Interviewer: The starting design is a 113-residue nanobody against a MarR family DNA-binding transcriptional regulator from Actinomycetes.

Target: MESPHASRHPHDPVPPHDPSRSHDPSRSHDPGRSHDPGRSHDPGRSHDPGRSHEETPASWEGLPSWLLAQTAHHAGRLVAEGFSSVGGRGYHYRLLAALEQYGPASQAALGRRSGIHVSDMVATINELAERELVERAPDPSDRRRNIISPTTAGKRQLRRLEEQLAERQDELLAPLSAEEREQLTGLLSKLLDHHNRLAGARGEPRR

Nanobody: QVQLQESGGGLVQAGGSLRLSCAASGNTESIRTMGWYRQAPGKEREFVAAIQFPVITNYADSVKGRFTISRDNAKNTVYLQMNSLKPEDTAVYYCASNPRTYWGQGTQVTVSS

This is the structural model for those sequences.
């Protein structure tokens, strides 16, 4: 099953050479989430402590799916460590980033924009408000709800979180050249777009 | 569908500067990344620079320090500031977006010695 919108228009220019078809790593913008009891993906069997340097890897350790899962664990750890180093968490980044991109909003709108589950939204907003990073004000059009806005300190915290996110990308990708990073982004985006399209066609939740 | 339109190319002397623009239209809310590639005559298209939301940038080694990519999210526009241009920078410059599915028509940059 494929999206009918995947086809190109007949007149769209086609690059004269193979353009890597993907380049969006935004999928991992909340590494704290991917780190949360992610033990469900634990390949602990493949990390048996007694294995010597001369032993061959287990047969599954060359599979792209296994490599991707293991690398994603490290990506999540690095970003979570970066956010923690400036007193933040992934949900803080997602909420503050949503406020920056879309402006002040109700809790419900922020939940939709940030992708933070409703059960975590109240706690996240309370944490940020207690730290004076966001503030609440009654909604002029509906006094029973509040509009959430960033403070000046909240905007500064967002910049610190963004700096950490960028530094952790560099740390994760350190062994790769600029060209290899672009190729990796392209391949991952292609895979992600494909599977998100399939999930959308089946009514499954998207990332 | 996303459409990309480059502008700002031209002829410049070595050591000079140019600023390229790439304006996106259509389903722009789906754009996550934008970038620049270039193709010199007789060569394969090569990566130049990319910008990913919000401030993550990636540059080819040959342009690092001389070129700066930036994005104006309100206008769905990406810029490539090219300084200290060399004859080796002569190429057709292409804008690309999410993933490398959408391409502009290209804009010619020519650096004379």

How does it sit, numbering each chain sequentially?

Designer: It lies against the target's helices. Its CDR1 residue Arg32 forms a salt bridge with target Asp193. In CDR2, Phe53, Val55 and Ile56 cover target Gln101 and the stretch from Glu162 to Gln169, while Asn58 meets target Ala178. Framework Tyr37 and Phe47 reach target Glu182. All structures and effects here come from comparing computed complexes, not from measurement.

Interviewer: Take proline in place of Asn58 and asparagine in place of Tyr59.

Designer: Asn58 hydrogen-bonds to the backbone of target Ala178, which Tyr59 grazes. Predicted affinity decreases sharply, and no reliable pose emerges. Proline may distort the strand, but either replacement could be responsible.

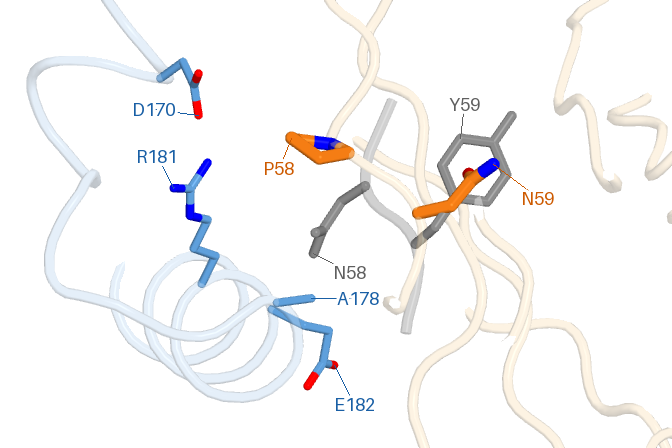
Pro58 and Asn59 near target Ala178 and Glu182, with old side chains gray, new ones orange and target residues blue. These views use one predicted model apiece and draw its polar contacts as dashes; the text goes by what most predictions agree on, which may be fewer bonds.

Interviewer: Lysine in place of Arg32, with phenylalanine in place of Arg100?

Designer: Arg32 pairs with target Asp193, and Arg100, in CDR3, brushes target Gln183. Predicted affinity is about the same. Lysine keeps the positive charge and the salt bridge, and extra CDR3 contacts in a shifted pose bring no net gain.

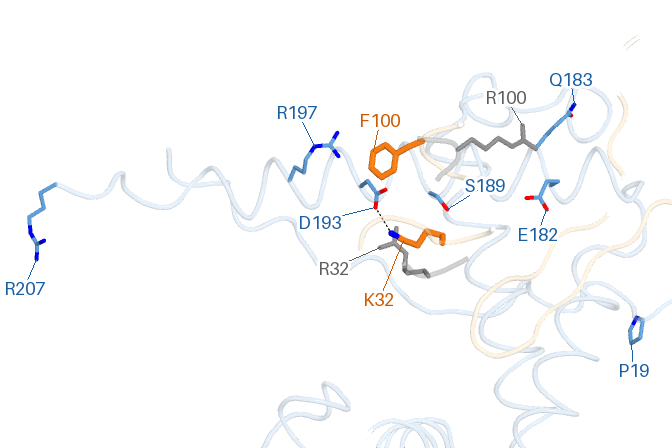
Lys32 and Phe100 with target Gln183 and Asp193.

Interviewer: Leucine in place of both Arg32 and Thr33?

Designer: Arg32 has its salt bridge, while Thr33 makes no steady contact. This mutant is a far poorer predicted binder, without a dependable pose. Leucine may be too bulky at 33, though the two effects cannot be separated.

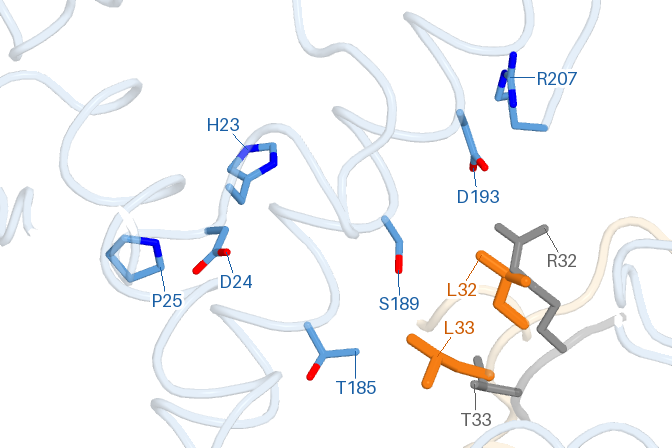
Leu32 and Leu33 with target Thr185 and Asp193.

Interviewer: What about tyrosine in place of Phe53?

Designer: Phe53 rests against target Gln101. Predicted affinity hardly moves. The pose shifts and tyrosine adds a hydrogen bond to that glutamine, perhaps merely replacing bonds to water.

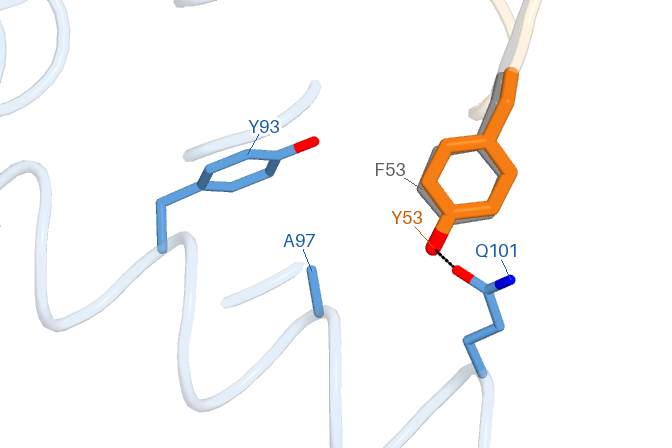
Tyr53 with target Tyr93 and Gln101.

Interviewer: Serine in place of Thr33, with glutamate in place of Tyr59?

Designer: Thr33 has no regular partner, and Tyr59 skims target Ala178. Predicted affinity stays level. Neither new residue adds contacts. As the nanobody shifts, its Gln52 meets target Thr185 and its Phe53 leaves target Gln101.

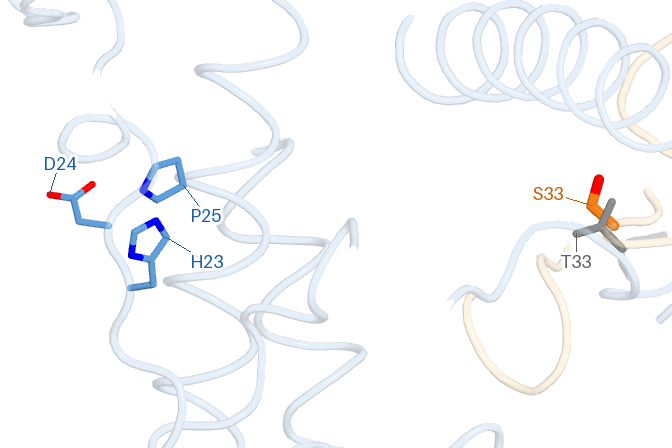
Ser33 with target His23, Asp24 and Pro25.

Interviewer: And that serine with tryptophan in place of Tyr59?

Designer: From the same starting contacts, predicted affinity is again essentially unchanged. The pose shifts, parting Phe53 from target Gln101. Tryptophan only grazes target Ala178, suggesting position 59 is peripheral.

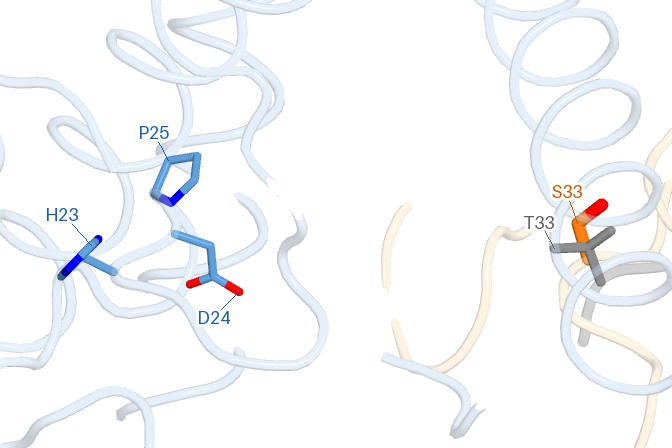
Ser33 in this mutant, with target His23, Asp24 and Pro25.

Interviewer: Methionine in place of Phe53?

Designer: That removes the ring lying on target Gln101. Predicted affinity increases, and this becomes the working design. Met53 has no steady contact, so its own interactions don't explain the gain. A flexible chain may let the nanobody settle differently, and the pose does shift.

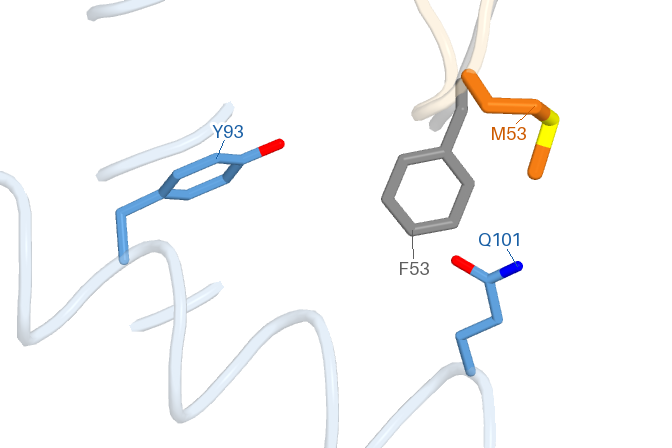
Met53 with target Tyr93 and Gln101.

Interviewer: Isoleucine in place of Arg32, plus leucine in place of Tyr59?

Designer: Arg32 now touches target Ser189 and Leu192 besides bridging to Asp193, and Tyr59 still brushes target Ala178. The mutant is a comparable predicted binder. Ile32 loses those contacts, but others may compensate as the pose moves, including a hydrogen bond from binder Asn98 to target Glu182.

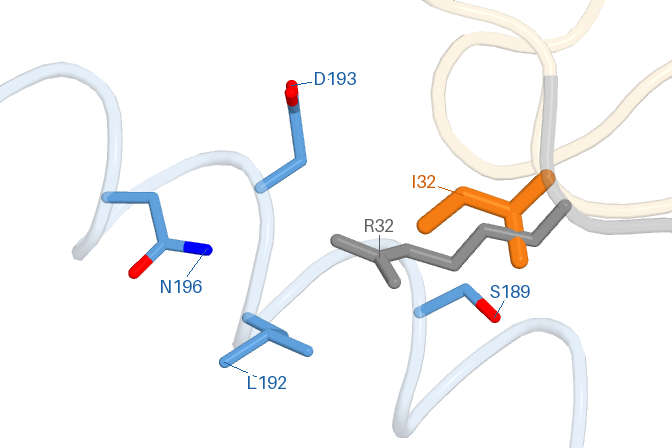
Ile32 with target Ser189, Leu192 and Asp193.

Interviewer: How about histidine in place of Gln52 and lysine in place of Pro99?

Designer: Gln52 hydrogen-bonds to target Thr185, and Pro99, in CDR3, lightly touches target Gly186 and Ser189. Predicted affinity is lower. His52 bonds to target Glu182 instead, and Lys99 forms a salt bridge with target Asp193. These plausible contacts leave the decline unexplained.

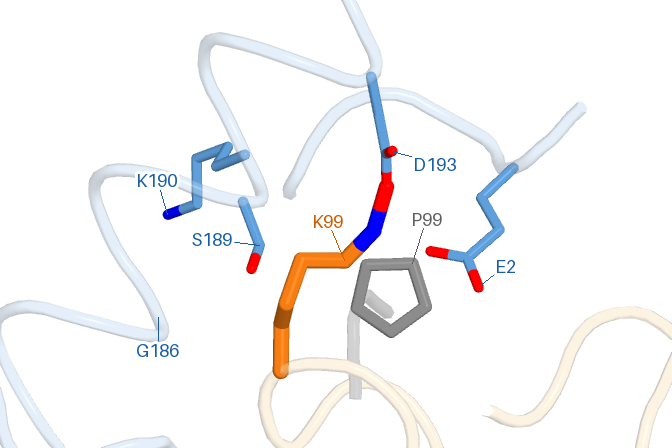
Lys99 near target Ser189 and Asp193, with the old binder overlaid on the new pose.

Interviewer: Arginine in place of Ser30?

Designer: Ser30, in CDR1, has no lasting target contact. Predicted affinity holds steady. Binder Met53 reaches target Leu165, but the arginine finds no partner, probably lying outside the interface.

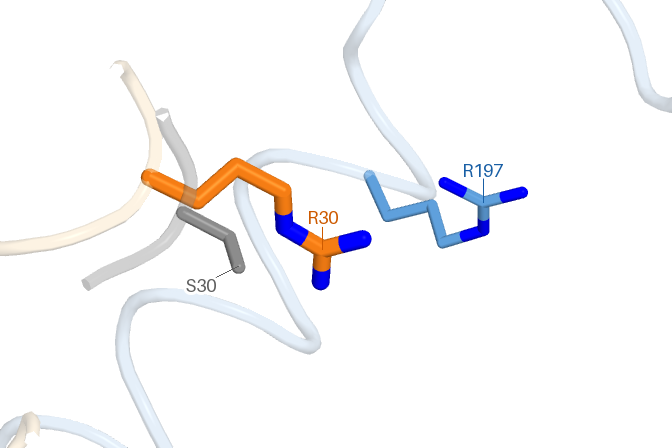
Arg30 with target Arg197.

Interviewer: Serine in place of Thr33, with phenylalanine in place of Val55?

Designer: Thr33 just reaches target Thr185, and Val55 grazes target Glu162. This is a better predicted binder, and both replacements join the working design. Phe55 lies against target Tyr93, Glu162 and Leu165, while binder Asn98 gains hydrogen bonds to target Glu182. The larger ring plausibly covers nonpolar surface that valine misses, though serine may contribute too.

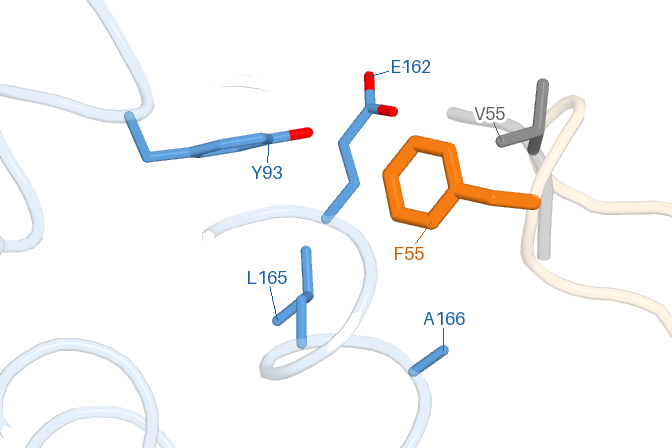
Phe55 with target Tyr93, Glu162 and Leu165.

Interviewer: Serine in place of Met53 and arginine in place of Asn58?

Designer: Met53 brushes target Tyr93, and Asn58 bonds to the backbone of target Ala178. Predicted affinity is much lower. Ser53 has no steady partner. Arg58 forms a salt bridge with target Glu182, but binder Gln52 and Asn98 lose their hydrogen bonds, so the long side chain may disrupt that polar network.

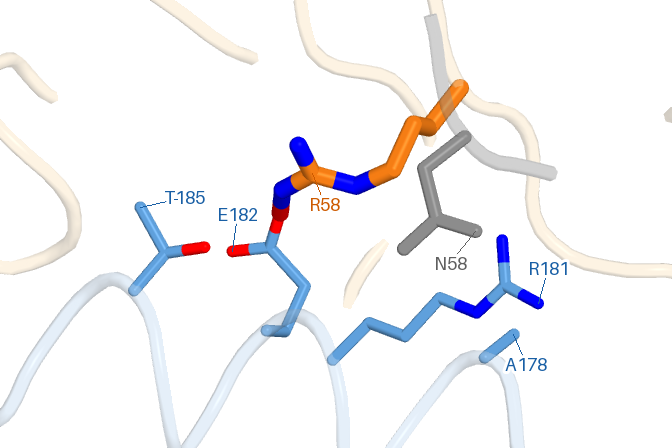
Arg58 with target Ala178, Arg181 and Glu182.

Interviewer: Proline in place of Gln52, with asparagine in place of Ile56?

Designer: Gln52 bonds to target Thr185, and Ile56 sits against target Leu165 and Ala166. Predicted affinity decreases greatly. Pro52 loses contact, and Asn56 only skims target Gln169. Giving up both a hydrogen bond and hydrophobic packing is the likely cost.

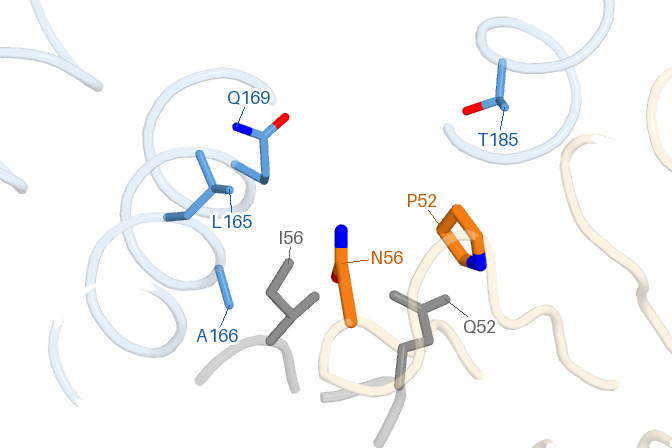
Pro52 and Asn56 with target Leu165, Ala166 and Thr185.

Interviewer: Histidine in place of Pro99 and aspartate in place of Arg100?

Designer: Pro99 now rests on target Ser189 and Lys190, while Arg100 grazes target Gln183. Predicted affinity is higher, so the working design takes both. His99 lies against target Glu182 and Gln183, its backbone hydrogen-bonding to the glutamate. Asp100 forms a salt bridge with target Lys190, which probably favors an acidic neighbor. Binder Gln52 also switches to target Glu182, and Asn58 loses its bond to target Ala178, so no single contact can take the credit.

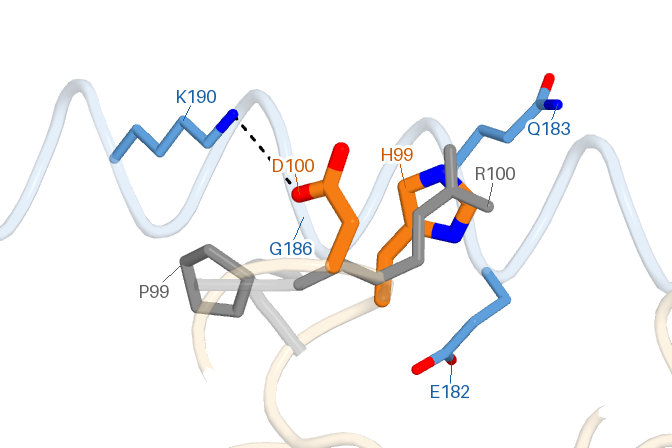
His99 and Asp100 near target Glu182, Gln183 and Lys190, with the old binder overlaid on the new pose.

Interviewer: Phenylalanine in place of Tyr59?

Designer: Tyr59 still has only glancing contact with target Ala178. Predicted affinity is similar. Phenylalanine keeps that light touch, so the hydroxyl seems dispensable.

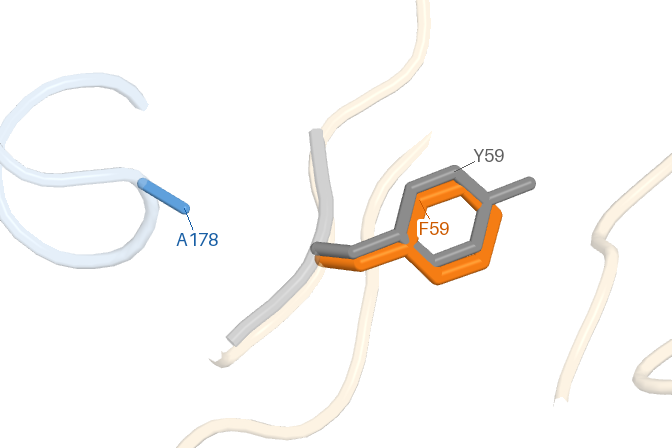
Phe59 with target Ala178.

Interviewer: Threonine in place of Ser33, with phenylalanine in place of Asp100?

Designer: Ser33 now hydrogen-bonds to target Glu182, and Asp100 pairs with target Lys190. The result is a poorer predicted binder. Neither new residue holds a contact, and binder Gln52 and His99 lose their bonds to target Glu182. New bonds from binder Asn58 apparently fail to compensate.

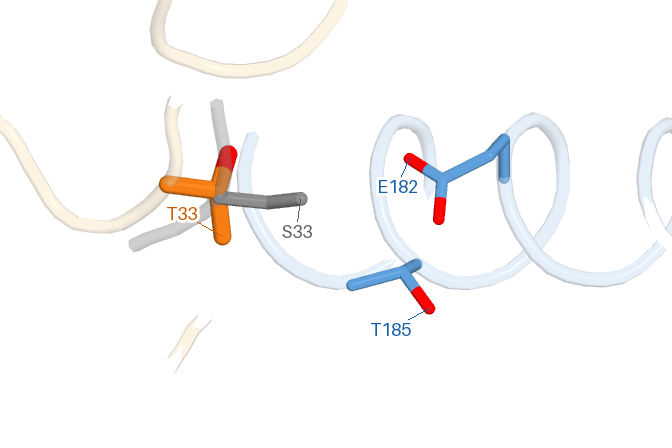
Thr33 with target Glu182 and Thr185.

Interviewer: Which design comes out best?

Designer: The one carrying Ser33, Met53, Phe55, His99 and Asp100. It is a far better predicted binder than the start, with a confidently modelled interface.

Its sequence: QVQLQESGGGLVQAGGSLRLSCAASGNTESIRSMGWYRQAPGKEREFVAAIQMPFITNYADSVKGRFTISRDNAKNTVYLQMNSLKPEDTAVYYCASNHDTYWGQGTQVTVSS

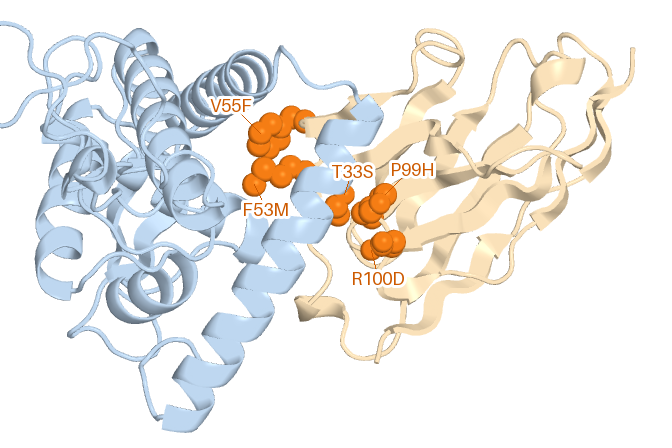
The final complex, target pale blue and binder pale orange, with side chains that differ from the start as orange spheres.

Interviewer: So what does this target want from a binder?

Designer: The predictions favor surrounding target Glu182 with hydrogen-bond donors, here the binder's small Ser33, Gln52 and the His99 backbone, with Phe47 and Ala50 packed alongside. They favor an aromatic at binder position 55 and a hydrophobic side chain at 56 against target Leu165 and Ala166, an acid at 100 facing target Lys190, and methionine over a ring at 53. Binder Asn58, which ends up touching target Ala178 and bonding to Arg181, looks worth keeping. Binder positions 30, 32 and 59 are more forgiving, even though Arg32 makes a salt bridge.

The predictions discourage proline at 52 or 58, arginine at 58, leucine at 33, asparagine at 56, and histidine at 52 with lysine at 99, although each of those warnings rests on paired replacements.